Target, Lysinibacillus protein gp9: MVKPIPLHLLIHTVVYHEYDPNSPFQDFYKAPVSIEFVRMEPSNKLITNSNGESVTSKATLFVDATFSNPIPSFIEKSKIVFEGKEYYVHVIDTLYTMINTPHHWELIL

Starting nanobody, numbered sequentially along the chain: QVQLVESGGRLVQTGGSLRLSCAASGDTSSIRLVGWFRQAPGKEREFVAAIRWNGDRTYYADSVAGRFTISRDNAKNTVALQMNSLKPEDTAIYYCAAYERVGPSGLLIYWGQGTQVTVSS

The predicted pose of the binder on its target:
């Protein structure tokens, strides 16, 4: 049995701006979406992104398949706003249940 | 700020039913979700059930799905947990928790004092 992320940890709300390189506007983002019942954790880890580049992550965003709402299809380079600060998605890790359905996502920011 | 008072915990026999109630008082205008958690002796507090404050979605732990029903009475600012087909492993202190929005980015969790449920074999 794989339990969801404990609900008492999911106390944050973030604003997610999906990256859109084809936007007709200079900001390169779609309309923002507020995602409730998530967890932001500070981080200071060296990671390798999908382009093979080394970056220092500033935070990890945990999004739970059961409790977080809504859950968009996450895209690298998207923007996360939390407590007035902007973060950018470097890596998206999907973690699965035993039956190969998403359990949660870790967005490395 | 919100205050929570649980009621309804008592001793029941295996196979029995019990209804818990959680009354919320104070300023409830920013509540986003209310849930029930339980803690058995020697174990960590675990999630049981939750309902979003607007009532549009309910959540259940696998161990109670199909046996427990969470509901909300808007007129009385109460949340109830109907527990059917009780088992000895449901024995625990049951806590009500309210998740209140505090600013644009965070929730604060208010906990009740708990109500004891004991299921005898």

All structures here are computed, so every effect on binding is a prediction rather than a measurement.

Problem. Binder Leu33, in CDR1, rests against target Phe37, while Pro104, in CDR3, grazes target Thr13. Would the binder bind better or worse after p.Leu33Ile + p.Pro104Ala?

Solution. Far worse, by prediction. No reliable bound arrangement emerges, and this round cannot separate the two mutations. The starting sequence remains the working design.

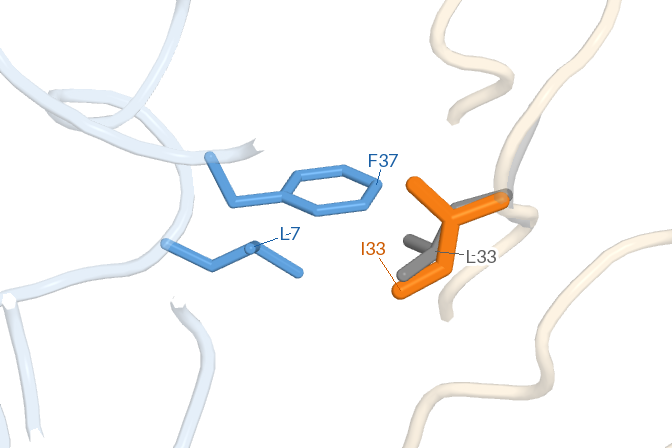
Mutation p.Leu33Ile, old side chain gray and new orange, with target Leu7 and Phe37 in blue. These views use one predicted model apiece and draw its polar contacts as dashes; the text counts only contacts that most of the models share.

Problem. Binder Gly106, in CDR3, just brushes target Ile11. Is the p.Gly106Leu variant predicted to be the better binder?

Solution. Yes, predicted better, and it becomes the working design. Leucine settles against target Ile11, and binder Arg52 gains a hydrogen bond to target Asn69. Replacing flexible glycine may steady the loop while adding contact surface.

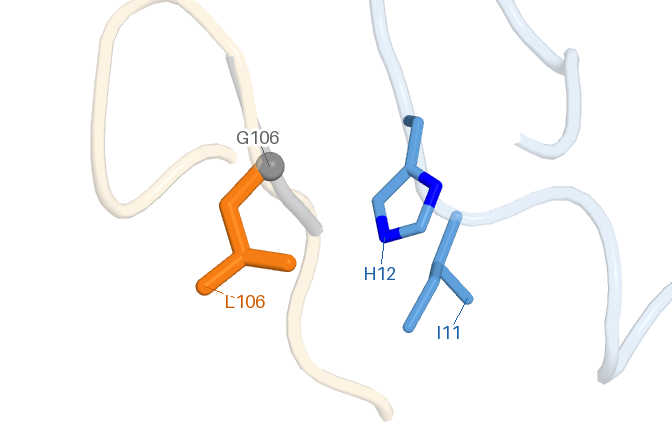
Mutation p.Gly106Leu with target Ile11 and His12.

Problem. Binder Arg57, in CDR2, hydrogen-bonds to the target's Thr66 backbone, and Ile109, in CDR3, lies against target His8 and Ile11. Does p.Arg57Lys + p.Ile109Leu do anything to binding?

Solution. Yes, it weakens predicted binding. Lysine only skims target Thr66, and leucine keeps only target His8. Binder Tyr99 shifts its contacts, and Arg101 meets target Thr13. The shorter lysine's missing hydrogen bond may matter, but neither mutation is isolated.

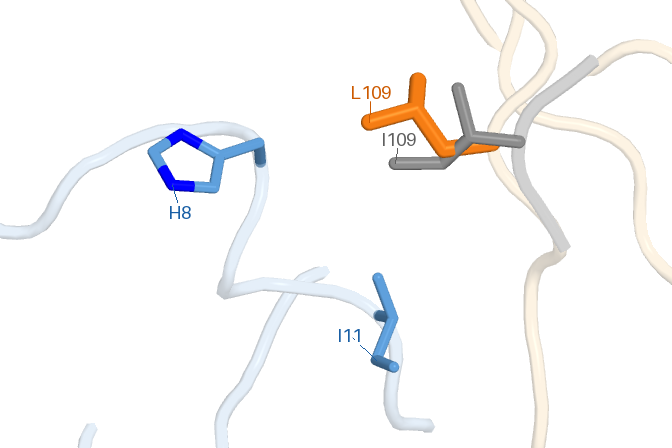
Mutation p.Ile109Leu with target His8 and Ile11.

Problem. Binder Tyr99, in CDR3, contacts target Leu7 and His8 and hydrogen-bonds to the latter's backbone. If we make p.Tyr99His, do we lose affinity?

Solution. Yes, predicted affinity falls. Histidine touches target Leu7 and Phe37 but loses His8, and binder Arg57 loses its bond to target Thr66. The smaller ring probably cannot match the reach of tyrosine's hydroxyl.

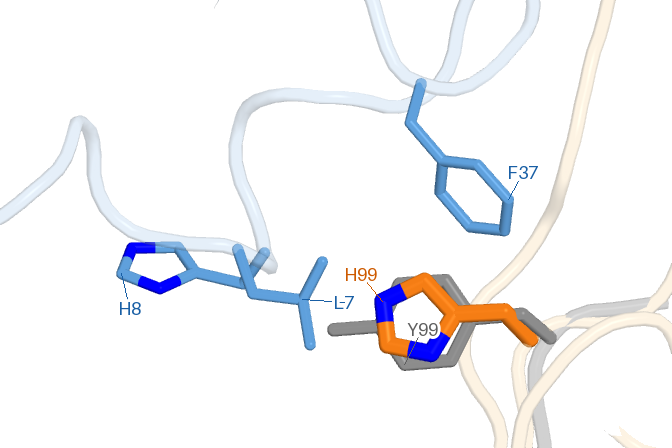
Mutation p.Tyr99His with target Leu7, His8 and Phe37.

Problem. Binder Leu33 leans on target Phe37. Tell me whether p.Leu33Ile alone leaves binding better or worse than in the working design.

Solution. Much worse, as modelled. Isoleucine still meets target Phe37, so the contacts do not explain the drop. Branching nearer the backbone may fit poorly here, and this mutation could account for the first round's result.

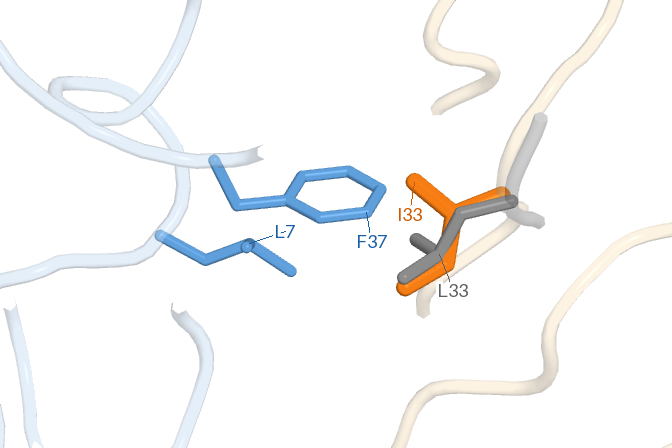
Mutation p.Leu33Ile with target Leu7 and Phe37.

Problem. Binder Tyr99 engages target Leu7 and His8, and binder Pro104 lightly touches target Thr13. Is p.Tyr99Val + p.Pro104Tyr worth synthesizing for tighter binding?

Solution. No, it is expected to bind far worse, and the complex cannot be modelled with confidence. Valine lacks tyrosine's ring and hydroxyl, while removing proline may loosen the loop. Either could contribute.

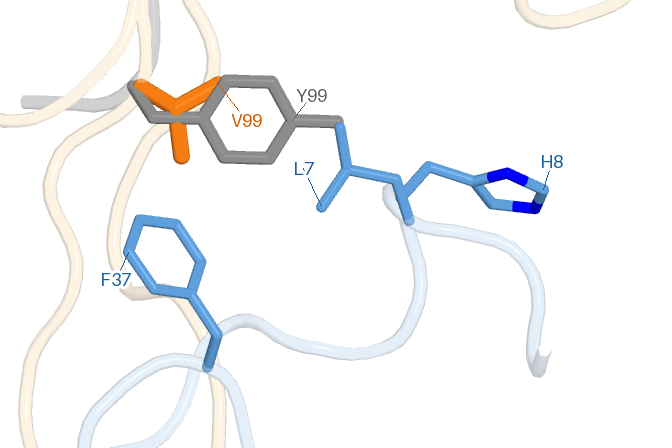
Mutation p.Tyr99Val, laid onto the earlier design's pose, with target Leu7, His8 and Phe37.

Problem. Binder Leu106 sits against target Ile11. Would binding be better or worse after p.Leu106Gln?

Solution. Neither, it is predicted to be similar, so leucine stays. Glutamine makes only glancing contact with target Ile11, His12 and Glu83. Having a side chain here may matter more than hydrophobic packing does.

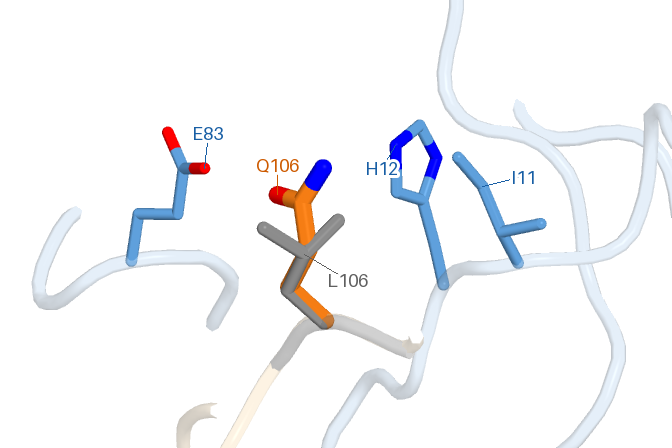
Mutation p.Leu106Gln with target Ile11, His12 and Glu83.

Problem. Binder Gly55, in CDR2, has no lasting target contact, whereas binder Ile109 meets target His8 and Ile11. Is p.Gly55Ser + p.Ile109Val predicted to be the better binder?

Solution. No, predicted far worse. Neither new residue holds a target contact, and binder Arg52 and Arg57 lose their hydrogen bonds to target Asn69 and Thr66. Serine may distort a CDR2 turn that needs glycine, though this round changes both positions.

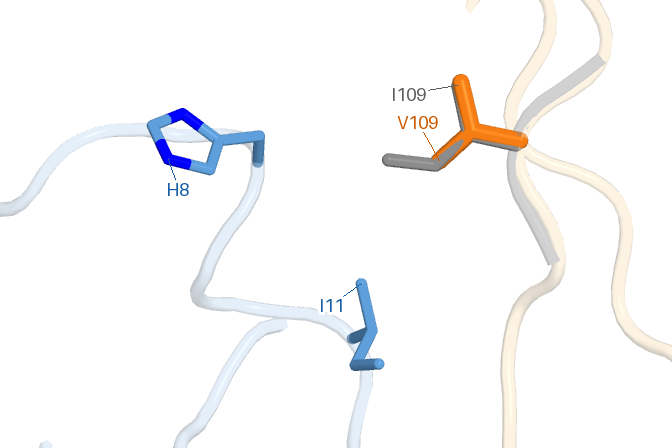
Mutation p.Ile109Val with target His8 and Ile11.

Problem. Binder Leu33 presses against target Phe37. Does p.Leu33Glu affect binding at all?

Solution. Yes, it greatly weakens computed binding, leaving no trustworthy placement on the target. A charged carboxylate is probably a poor substitute for leucine beside a nonpolar ring.

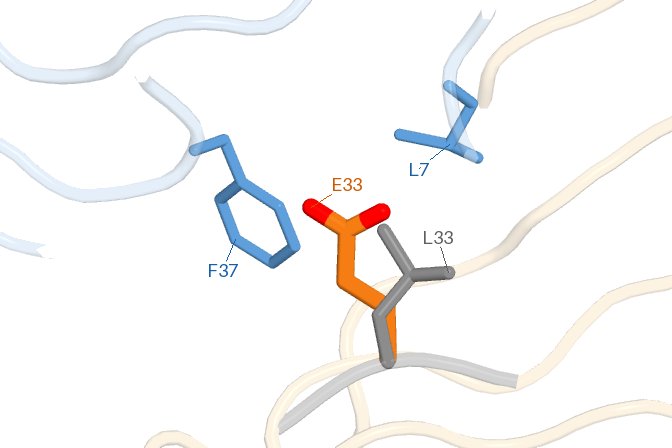
Mutation p.Leu33Glu, laid onto the earlier design's pose, with target Leu7 and Phe37.

Problem. Binder Leu106 contacts target Ile11. Is p.Leu106Phe worth synthesizing if the goal is tighter binding?

Solution. Probably not; predicted binding looks unchanged, and leucine is retained. Phenylalanine lies instead against target His12, Phe82 and Glu83, while binder Tyr99 loses its hydrogen bond to target His8. Position 106 seems to accept quite different side chains.

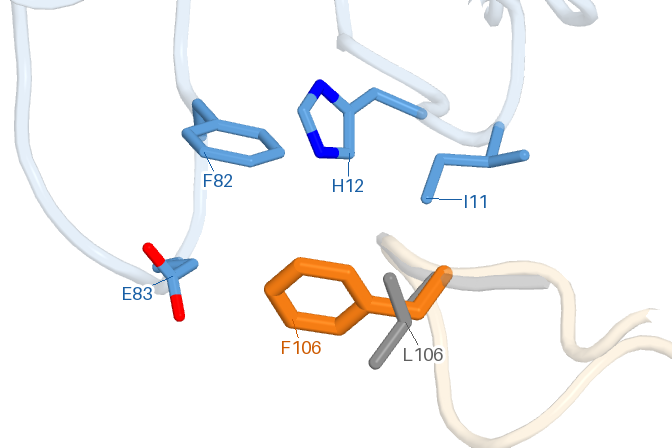
Mutation p.Leu106Phe with target Ile11, His12, Phe82 and Glu83.

Problem. Binder Tyr59, in CDR2, rests on target Thr66 and Phe67, while Leu108, in CDR3, makes no consistent target contact. If we make p.Tyr59Met + p.Leu108Glu, do we lose affinity?

Solution. No, we gain predicted affinity, and both mutations enter the working design. Methionine keeps tyrosine's partners, and glutamate has no stable contact. Binder Tyr99 gains contact with target Phe37 and a hydrogen bond to the target's Leu7 backbone, suggesting an indirect effect of either mutation.

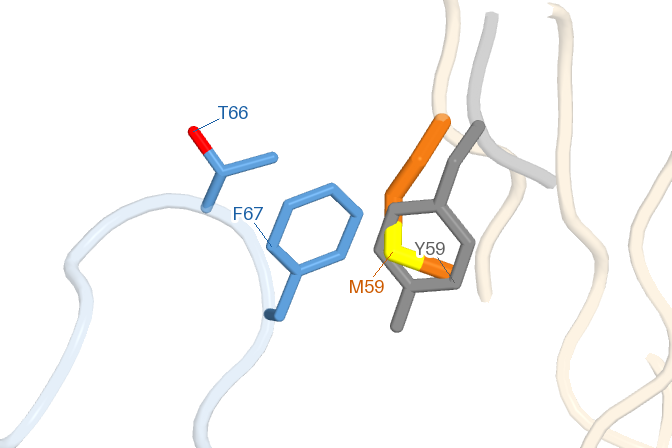
Mutation p.Tyr59Met with target Thr66 and Phe67.

Problem. Binder Ile109 touches target His8 and Ile11. Tell me whether p.Ile109Val leaves binding better or worse than in the working design.

Solution. Neither; modelled binding looks about equal, and isoleucine stays. The shorter valine loses both contacts, binder Tyr99 loses its bond to target Leu7, and binder Arg32 reaches target Phe37. This points toward p.Gly55Ser as the eighth round's liability, although the working design has since changed.

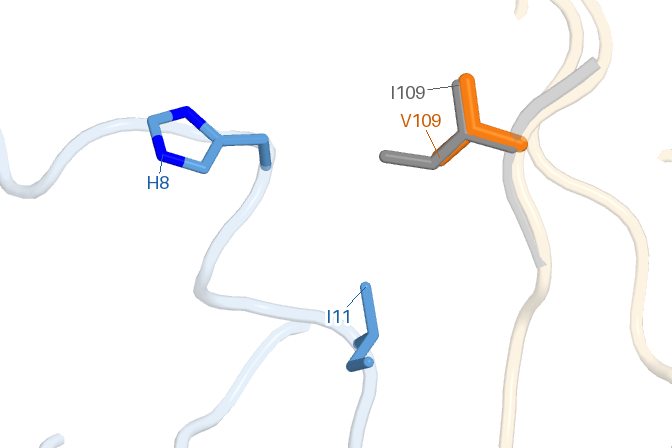
Mutation p.Ile109Val with target His8 and Ile11.

Problem. Binder Leu107 pairs backbones with target Ile11 and nestles against that residue and target Phe37. Binder Pro104 grazes target Thr13. Would binding be better or worse after p.Pro104Ala + p.Leu107Ile?

Solution. Far worse, the prediction says. Both positions keep their contacts and binder Arg32 gains target Phe37, but binder Tyr99 and Arg101 lose hydrogen bonds to target Leu7 and Thr13. Altered branching or the loss of proline may shift CDR3.

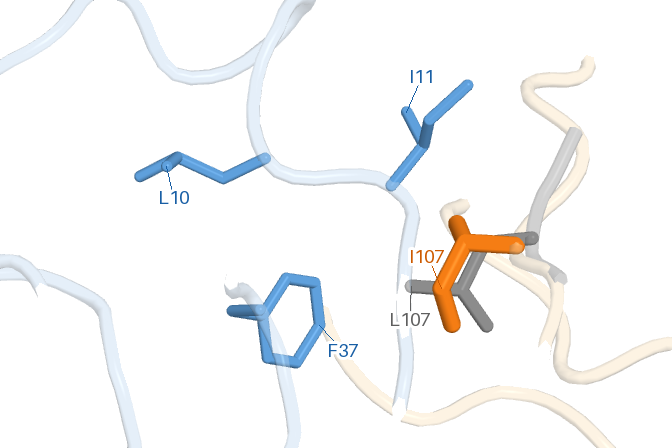
Mutation p.Leu107Ile with target Leu10, Ile11 and Phe37.

Problem. Binder Ser105, in CDR3, pairs backbones with target Thr13 and touches target Phe82, while binder Leu107 engages target Ile11 and Phe37. Is p.Ser105His + p.Leu107Val predicted to be the better binder?

Solution. No, predicted worse. Backbone pairing survives at both positions and histidine adds target Glu83, but valine no longer reaches target Phe37. As in the previous round, branching near the backbone at 107 may fit badly, though histidine could share the blame.

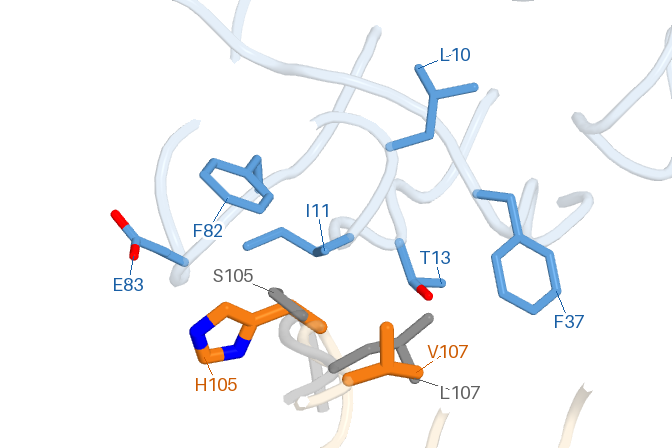
Mutations p.Ser105His + p.Leu107Val with target Ile11, Thr13, Phe37, Phe82 and Glu83.

Problem. Binder Pro104 brushes target Thr13, and binder Glu108 has no regular target partner. Does p.Pro104Glu + p.Glu108Leu do anything to binding?

Solution. Yes, it weakens computed binding. Contacts at both positions are unchanged, and binder Asp62 picks up target Met1. However, binder Arg101 loses its salt bridge to target Glu36 and hydrogen bond to target Thr13, and binder Tyr99 its bond to target Leu7. Either mutation may reshape CDR3.

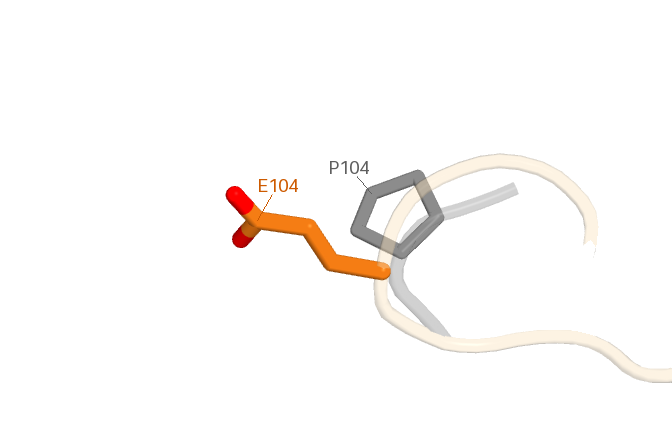
Mutation p.Pro104Glu, with no target residue near enough to draw.

Problem. Binder Met59 lies against target Thr66 and Phe67. Is p.Met59Tyr worth synthesizing for tighter binding?

Solution. Probably not; predicted binding looks unchanged, so methionine remains. Tyrosine meets the same target residues. This reversal suggests that p.Leu108Glu supplies the eleventh round's gain, perhaps by influencing the shape of CDR3.

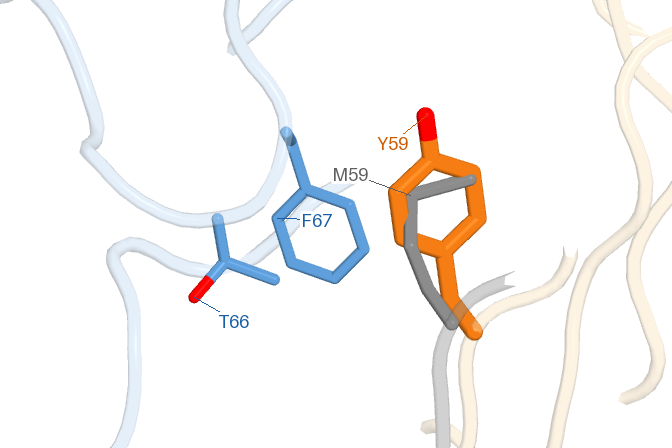
Mutation p.Met59Tyr with target Thr66 and Phe67.

The best design carries p.Tyr59Met + p.Gly106Leu + p.Leu108Glu. It is predicted to bind far better than the starting nanobody, with moderate confidence in its modelled interface.

Final sequence: QVQLVESGGRLVQTGGSLRLSCAASGDTSSIRLVGWFRQAPGKEREFVAAIRWNGDRTMYADSVAGRFTISRDNAKNTVALQMNSLKPEDTAIYYCAAYERVGPSLLEIYWGQGTQVTVSS

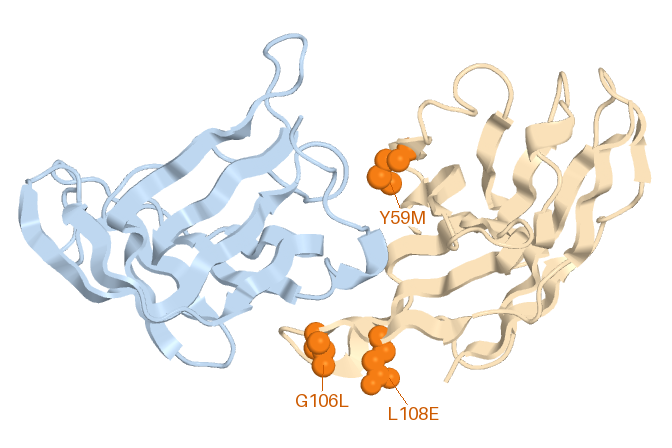
The final complex, target pale blue and binder pale orange, with side chains that differ from the start as orange spheres.

The predictions favor a binder that covers target Leu7, Ile11, Phe37 and Phe67 with well-fitted nonpolar and aromatic side chains. On the binder, that means leucine at 33 and probably 107, tyrosine at 99, methionine or tyrosine at 59, and the unvaried framework Phe37 and Phe47. Binder residues 105 and 107 pair backbones with target Thr13 and Ile11. Around them, binder Arg32 and Arg101 form salt bridges with target Glu36, while Arg52 and Arg57 hydrogen-bond to target Asn69 and Thr66.

Within CDR3, the predictions favor leucine, glutamine or phenylalanine over glycine at 106, apparently prefer glutamate at 108, and can tolerate valine for isoleucine at 109. They argue against isoleucine or glutamate at binder position 33 and histidine at 99. Replacing binder Gly55, Arg57, Pro104, Ser105 or Leu107 also looks risky, though that evidence comes only from paired mutations.